Q: A lone tryptophan sits among several leucines at this site on ColR, a DNA-binding response regulator from Gammaproteobacteria. The binder is a nanobody, numbered sequentially along its chain.

The target, possibly a single domain of ColR, is: MQVADLVYDLDTLEVTREGRMLKLNPVGLKLLAVLMQKSPHVLRREILEEALWGDDCPDSDSLRSHVHQLRQVIDKPFGKPLLQTVHGVGYRLAEGRDGV

The starting nanobody is: QVKLEESGGGLVQAGGSLRLSCAASGRTFGILVMGWFRQTPGKERELVAAIITVIGYTHYADSVKGRFTISRDNAKSTVYLQMNSLKPEDTAVYYCAAVYDSNTWDYWGPGTQVTVSS

Co-folded model of the target and the binder:
């Protein structure tokens, strides 16, 4: 799976960006996979919560916390953020909107 | 935490079909990827097919593309390998495996023999 320079390779189980291997926790990997599959579409919070936790969704702070953790790994060390918050709607993984 | 159990192996004629099942039990919600490996004596295990369970994204080895199909039933915590147009070269022990929390294949089933006669 690939979005811009971010790659999730099922042959190696490696997540890389700019050729550098990234370490993600299990929930972070699920979140990334769902966002990558639907890129560049915005996914509503409810859709992401169902994908991560099914019927046992914790409180709303759990998704926000995992999105924060994912950003620390995939975006913060790099110059171009891919994980976007669409306030009041949800999240997406995409390059900047103006080039779509 | 997770136990995997394969079924559906057996003897089949070349050109035939077989469907393998892998039932997962335990804390199955945490499974990220499920897959099928195969191994013949004297060779390393090779990945045959994989599926990201939450989204259904599939991946296949080049040797099985167009012949094998991995699918899932999340309600049963089960994945399937539909094996069509079988060749003698497909003869192997087939293992179900799962990626859980270490970004590696953490859990393995005991394996099921598939034998394709010429």
């Amino acid at each position: 799976m690939q979005v811009a320079d971010l790659v999730y390779d099922l042959d190696t189980l490696e997540v890389t960006r700019e050729g550098r291997m990234l370490k993600l926790n299990p929930v972070g990997l699920k979140l990334l996979a769902v966002l990558m599959q639907k890129s560049p579409h915005v996914l509503r919070r409810e859709i992401l919560e169902e994908a991560l936790w099914g019927d046992d969704c914790p409180d709303s702070d759990s998704l926000r916390s995992h999105v924060h953790q994912l950003r620390q790994v995939i975006d913060k060390p790099f110059g171009k953020p891919l994980l976007q918050t669409v306030h009041g709607v949800g999240y997406r993984l995409a390059e900047g909107r103006d080039g779509v | 935490q997770v136990k995997l159990e394969e079924s559906g192996g057996g003897l089949v004629q070349a050109g035939g079909s077989l469907r393998l099942s892998c039932a997962a039990s335990g804390r199955t919600f945490g499974i990220l990827v499920m897959g099928w490996f195969r191994q013949t004596p004297g060779k390393e295990r090779e990945l045959v097919a994989a599926i990201i369970t939450v989204i259904g994204y599939t991946h296949y080895a080049d040797s099985v593309k167009g012949r094998f199909t991995i699918s899932r039933d999340n309600a049963k915590s089960t994945v399937y390998l539909q094996m069509n147009s079988l060749k003698p070269e497909d003869t192997a022990v087939y293992y179900c495996a799962a990626v859980y929390d270490s970004n590696t294949w953490d859990y393995w089933g005991p394996g099921t023999q598939v034998t394709v006669s010429s």

What kind of evidence is there?

A: The structures are models, and every effect on binding comes from a calculation rather than a measurement.

Q: What happens with methionine in place of Val54, in the binder's CDR2?

A: Val54 rests against Ala51 in a target helix. The mutant is predicted to bind far more weakly, and no reliable pose emerges. Methionine is also hydrophobic, but its longer chain may not fit where compact valine does. The starting design remains the current lead.

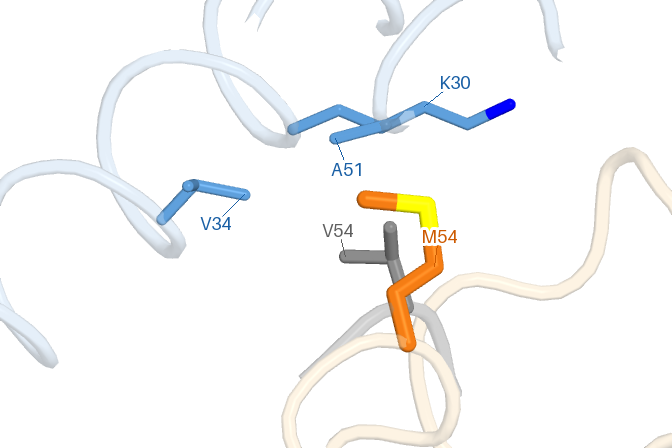
Methionine in place of Val54 near the target's Val34 and Ala51, with the old side chain gray, the new one orange and target residues blue. These views use one predicted model apiece and draw its polar contacts as dashes; the text follows the consensus of the predictions, so the two can differ.

Q: And glutamate in place of Asp101, in CDR3?

A: Asp101 only grazes the target's Pro26. Predicted binding is essentially unchanged, so the mutation is not kept. Glutamate does reach far enough to lie against Pro26, but a charged side chain probably gains little from a nonpolar ring.

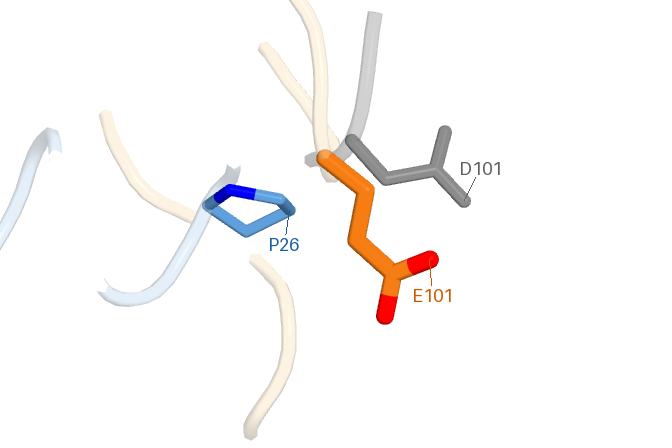
Glutamate in place of Asp101, with the target's Pro26.

Q: What about lysine in place of Phe29, in CDR1?

A: Phe29 lies against the target's Leu52, Trp53 and Gly54, and has a backbone hydrogen bond to the target's Lys30. This mutant is predicted to bind more tightly and becomes the current lead. Those contacts give way to a salt bridge with Asp56 in a target loop. Pairing opposite charges seems to be worth more here than the aromatic packing.

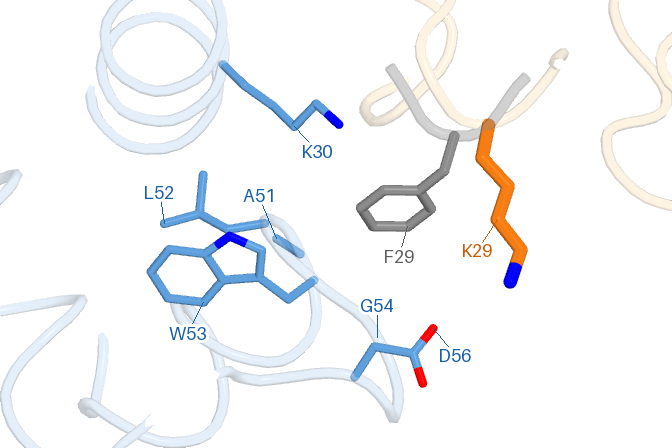
Lysine in place of Phe29, with the target's Lys30, Trp53 and Asp56.

Q: How does arginine in place of Ile52, in CDR2, fare?

A: Ile52 contacts the target's Leu10 and Ala33. The mutant is predicted to bind much more weakly than the current lead, with no dependable placement on the target. A long, charged side chain is probably a poor match for those nonpolar neighbors.

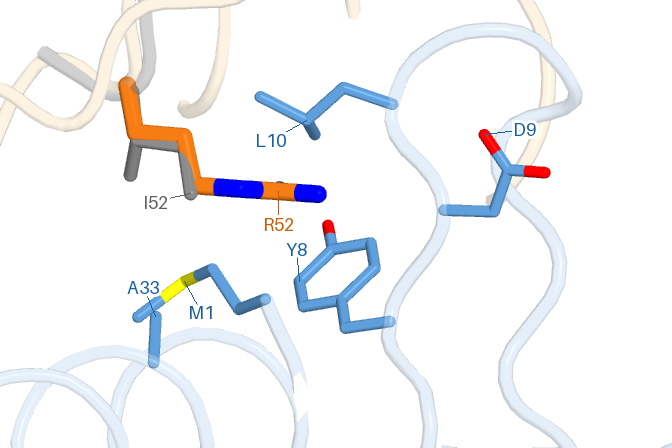
Arginine in place of Ile52, overlaid on the earlier pose, with the target's Tyr8, Leu10 and Ala33.

Q: And phenylalanine in place of Tyr57, also in CDR2?

A: Tyr57 leans on the target's Met1 and Leu10. Although only a hydroxyl is removed, the mutant is predicted to bind far more weakly, and its pose is uncertain. Tyr57 shows no hydrogen bond to the target, so the contacts leave this unexplained.

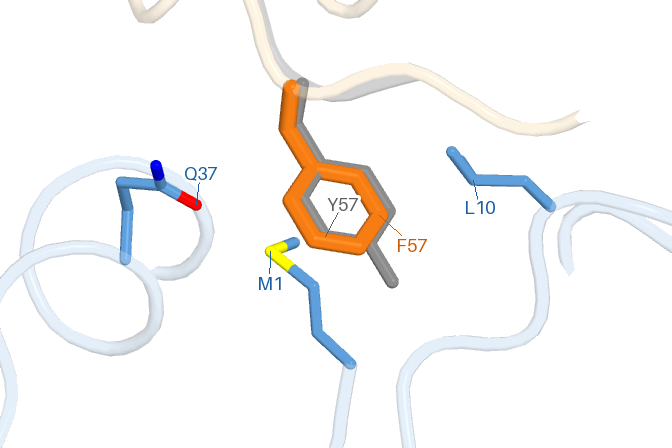
Phenylalanine in place of Tyr57, with the target's Met1, Leu10 and Gln37.

Q: What does tyrosine in place of Ile52 do?

A: This is again the isoleucine against the target's Leu10 and Ala33. Much weaker binding is predicted, without a trustworthy complex. Tyrosine and arginine are both larger than isoleucine and both more polar, which suggests a snug, nonpolar space.

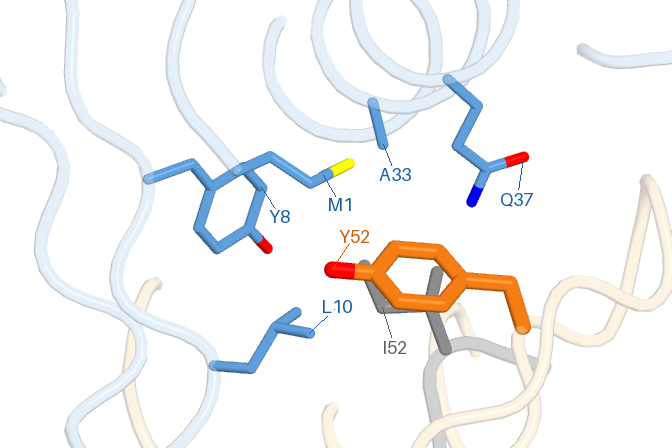
Tyrosine in place of Ile52, with the target's Tyr8, Leu10 and Ala33.

Q: What about isoleucine in place of Val99, in CDR3?

A: Val99 sits against Leu13 on a target strand. The mutant is predicted to bind far more weakly and cannot be placed with confidence. Isoleucine adds just one carbon, so the fit may be very close, though that single contact hardly explains so large an effect.

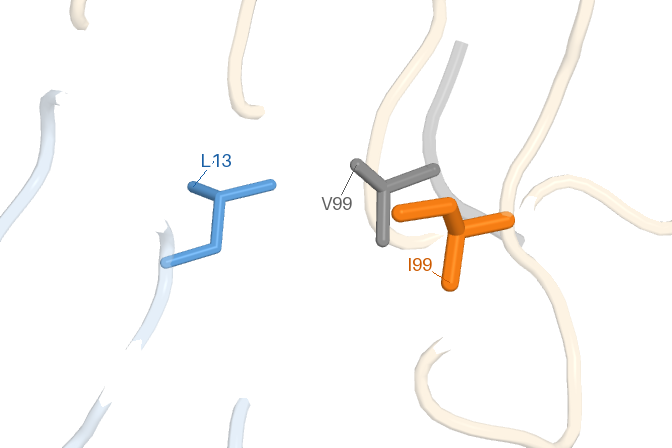
Isoleucine in place of Val99, with the target's Leu13.

Q: And tryptophan in place of Leu32, in CDR1?

A: In the current lead, Leu32 meets Pro26 and Lys30 on a target helix. With tryptophan, the nanobody is predicted to bind much more weakly, and its position is unresolved. The rigid double ring is probably too large to settle against the helix as leucine does.

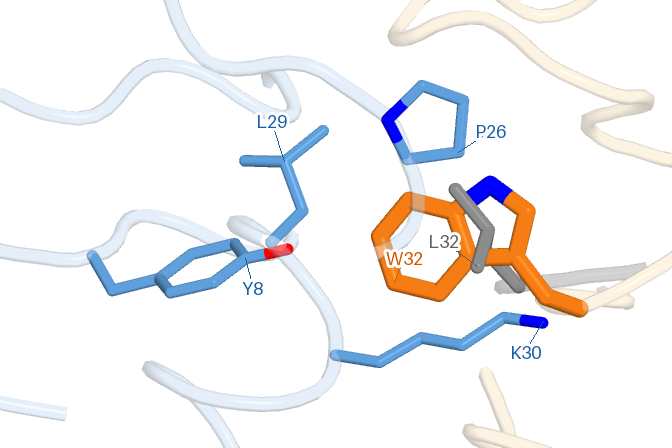
Tryptophan in place of Leu32, with the target's Pro26, Leu29 and Lys30.

Q: How about phenylalanine in place of Asn103, in CDR3?

A: Asn103 hydrogen-bonds to the backbone of the target's Leu13 and touches the target's Leu29. The prediction is for far weaker binding, with no credible pose. Despite the leucines nearby, this spot probably needs a small polar group: phenylalanine adds bulk, and its side chain cannot make that hydrogen bond.

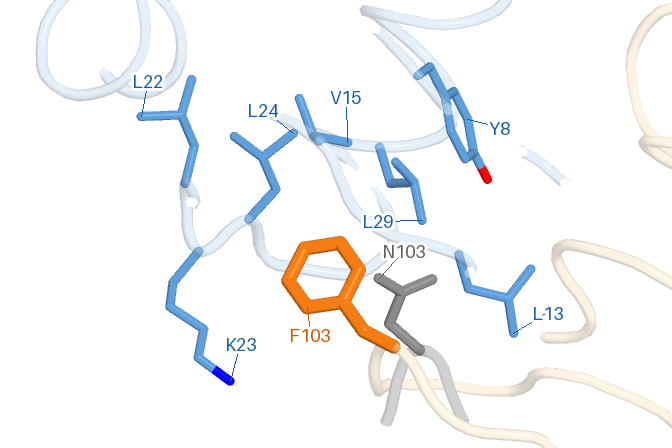
Phenylalanine in place of Asn103, with the target's Leu13, Leu24 and Leu29.

Q: And tryptophan in place of Asp101?

A: The aspartate has only its glancing contact with the target's Pro26. This mutant is predicted to bind much more weakly, and the model settles on no clear arrangement. Since glutamate is tolerated, the much bulkier ring may crowd the interface or distort CDR3.

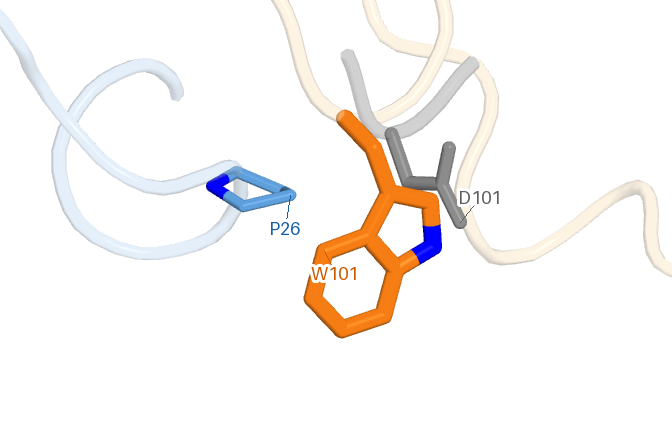
Tryptophan in place of Asp101, with the target's Pro26.

Q: What happens with arginine in place of Ile55, in CDR2?

A: Ile55 nestles among the target's Met1, Ala33, Val34 and Gln37, with a backbone hydrogen bond to Gln37. Predicted binding is far weaker, and the pose becomes unreliable. Arginine would put a charge into a largely hydrophobic patch, probably spoiling the packing that isoleucine provides.

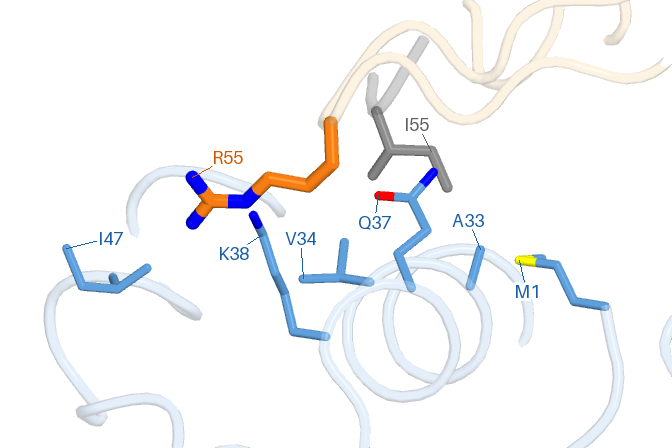
Arginine in place of Ile55, with the target's Met1, Ala33, Val34 and Gln37.

Q: What about leucine in place of Tyr57?

A: The tyrosine's partners are the target's Met1 and Leu10. The mutant is predicted to bind much more weakly, again without a convincing complex. Taken with phenylalanine, this suggests that hydrophobic character alone is not enough here.

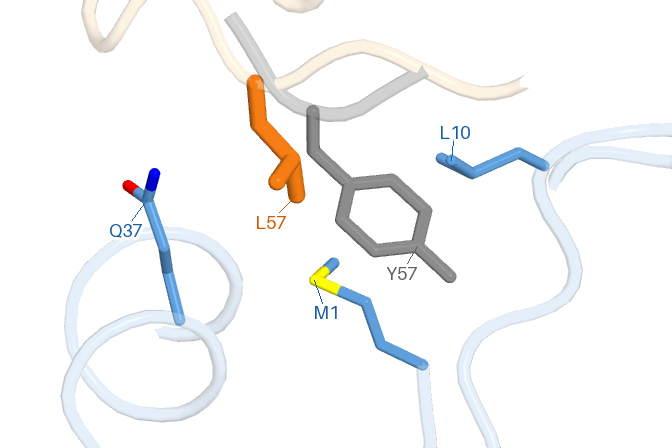
Leucine in place of Tyr57, with the target's Met1, Leu10 and Gln37.

Q: And methionine in place of Tyr57?

A: A flexible chain now replaces the ring that meets the target's Met1 and Leu10. It too is predicted to bind far more weakly, with its placement in doubt. All three replacements lack the hydroxyl, which may matter in a way the contacts do not reveal. The current lead still carries only the Lys29 mutation.

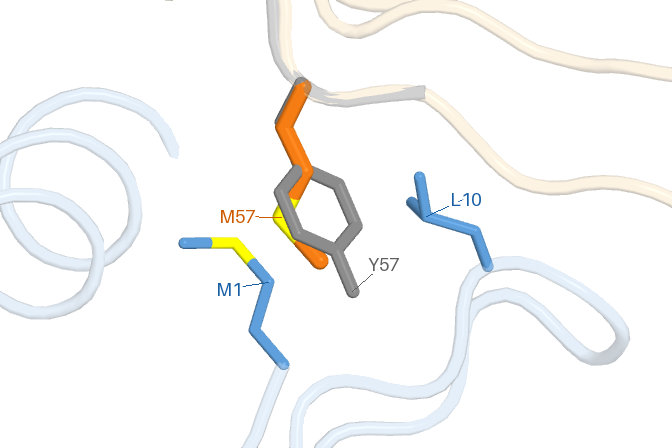
Methionine in place of Tyr57, overlaid on the earlier pose, with the target's Met1 and Leu10.

Q: How does valine in place of Ser102, in CDR3, fare?

A: Ser102 has no consistent contact with the target. The mutant is predicted to bind far more tightly and takes over as the current lead, keeping Lys29. Val102 fits against the target's Asn25, Pro26 and Leu29.

Contacts shift elsewhere too. The binder's Val33 now meets the target's Leu10, and its Val54 reaches the target's Val34. The binder's Ile52 gains the target's Tyr8 while losing Ala33. A small hydrophobic side chain probably covers surface that serine leaves unused, and may help reseat the other loops.

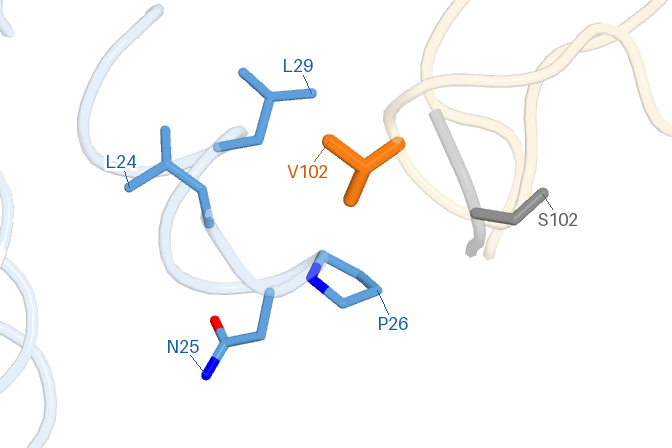
Valine in place of Ser102, with the old binder overlaid on the new pose, beside the target's Asn25, Pro26 and Leu29.

Q: And asparagine in place of Asp101?

A: In the current lead, Asp101 makes no lasting contact with the target. This mutant is predicted to bind more tightly, so Asn101 joins Lys29 and Val102 in the current lead. Asparagine makes no lasting contact either, although the binder's Leu32 regains one with the target's Leu29.

The effect is probably indirect. Removing the charge without adding bulk may suit the loop. That would fit the results for glutamate, which keeps the charge, and tryptophan, which is much larger, though both come from earlier leads.

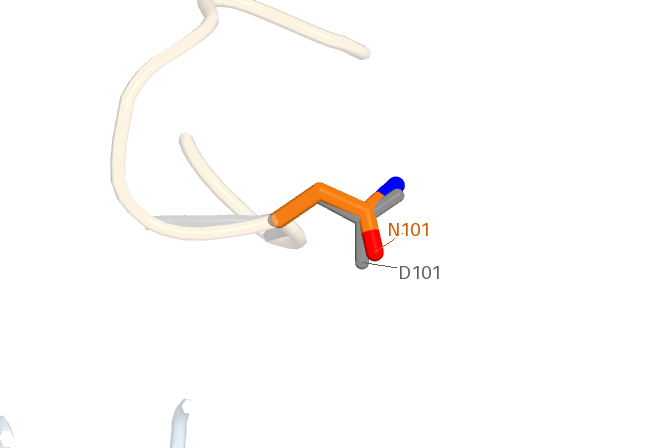
Asparagine in place of Asp101, with no target residue close enough to be drawn.

Q: What about arginine in place of Thr104, in CDR3?

A: Thr104 just brushes the target's Leu13. The mutant is predicted to bind about as tightly as the current lead and is not carried forward. Arginine also only brushes Leu13, so this side chain probably lies mostly outside the interface.

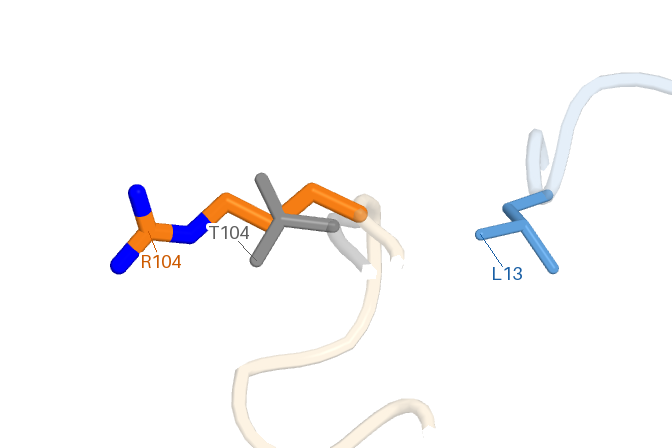
Arginine in place of Thr104, with the target's Leu13.

Q: Which design comes out best overall?

A: The one with lysine in place of Phe29, asparagine in place of Asp101 and valine in place of Ser102. It is predicted to bind far more tightly than the starting nanobody. Its interface is modelled with confidence and includes the backbone hydrogen bond from binder position 29 to the target's Lys30 once more.

Its sequence is: QVKLEESGGGLVQAGGSLRLSCAASGRTKGILVMGWFRQTPGKERELVAAIITVIGYTHYADSVKGRFTISRDNAKSTVYLQMNSLKPEDTAVYYCAAVYNVNTWDYWGPGTQVTVSS

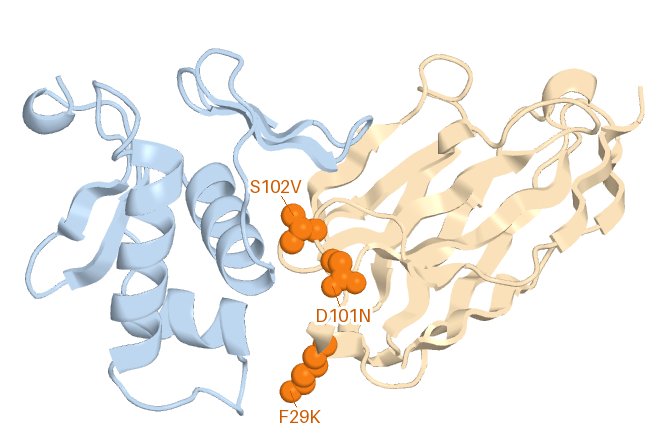
The whole final complex, with the target pale blue, the binder pale orange and the side chains that differ from the start as orange spheres.

Q: What does this target want from a binder?

A: The predictions favor closely fitted hydrophobic side chains. In CDR2, the binder's Ile52, Val54 and Ile55, together with Tyr57, cover the target's Met1, Tyr8, Leu10, Ala33, Val34, Gln37 and Ala51. The binder's Leu32 and Val102 share the target's Pro26 and Leu29, while its Val99 and Trp105 meet the target's Leu13.

They also favor a few well-placed polar groups on the binder: a positive charge at 29 for the target's Asp56, asparagine at 103 for the target's Leu13 backbone, and a small, neutral, polar residue at 101. The binder's His59 hydrogen-bonds to the target's Asp11, though neither it nor Trp105 is tested by mutation. Position 104 accepts either threonine or arginine.

The predictions argue against larger side chains at binder positions 32, 52, 54, 99 and 103, a bulky ring at 101, arginine at 52 or 55, and replacing Tyr57, even with phenylalanine.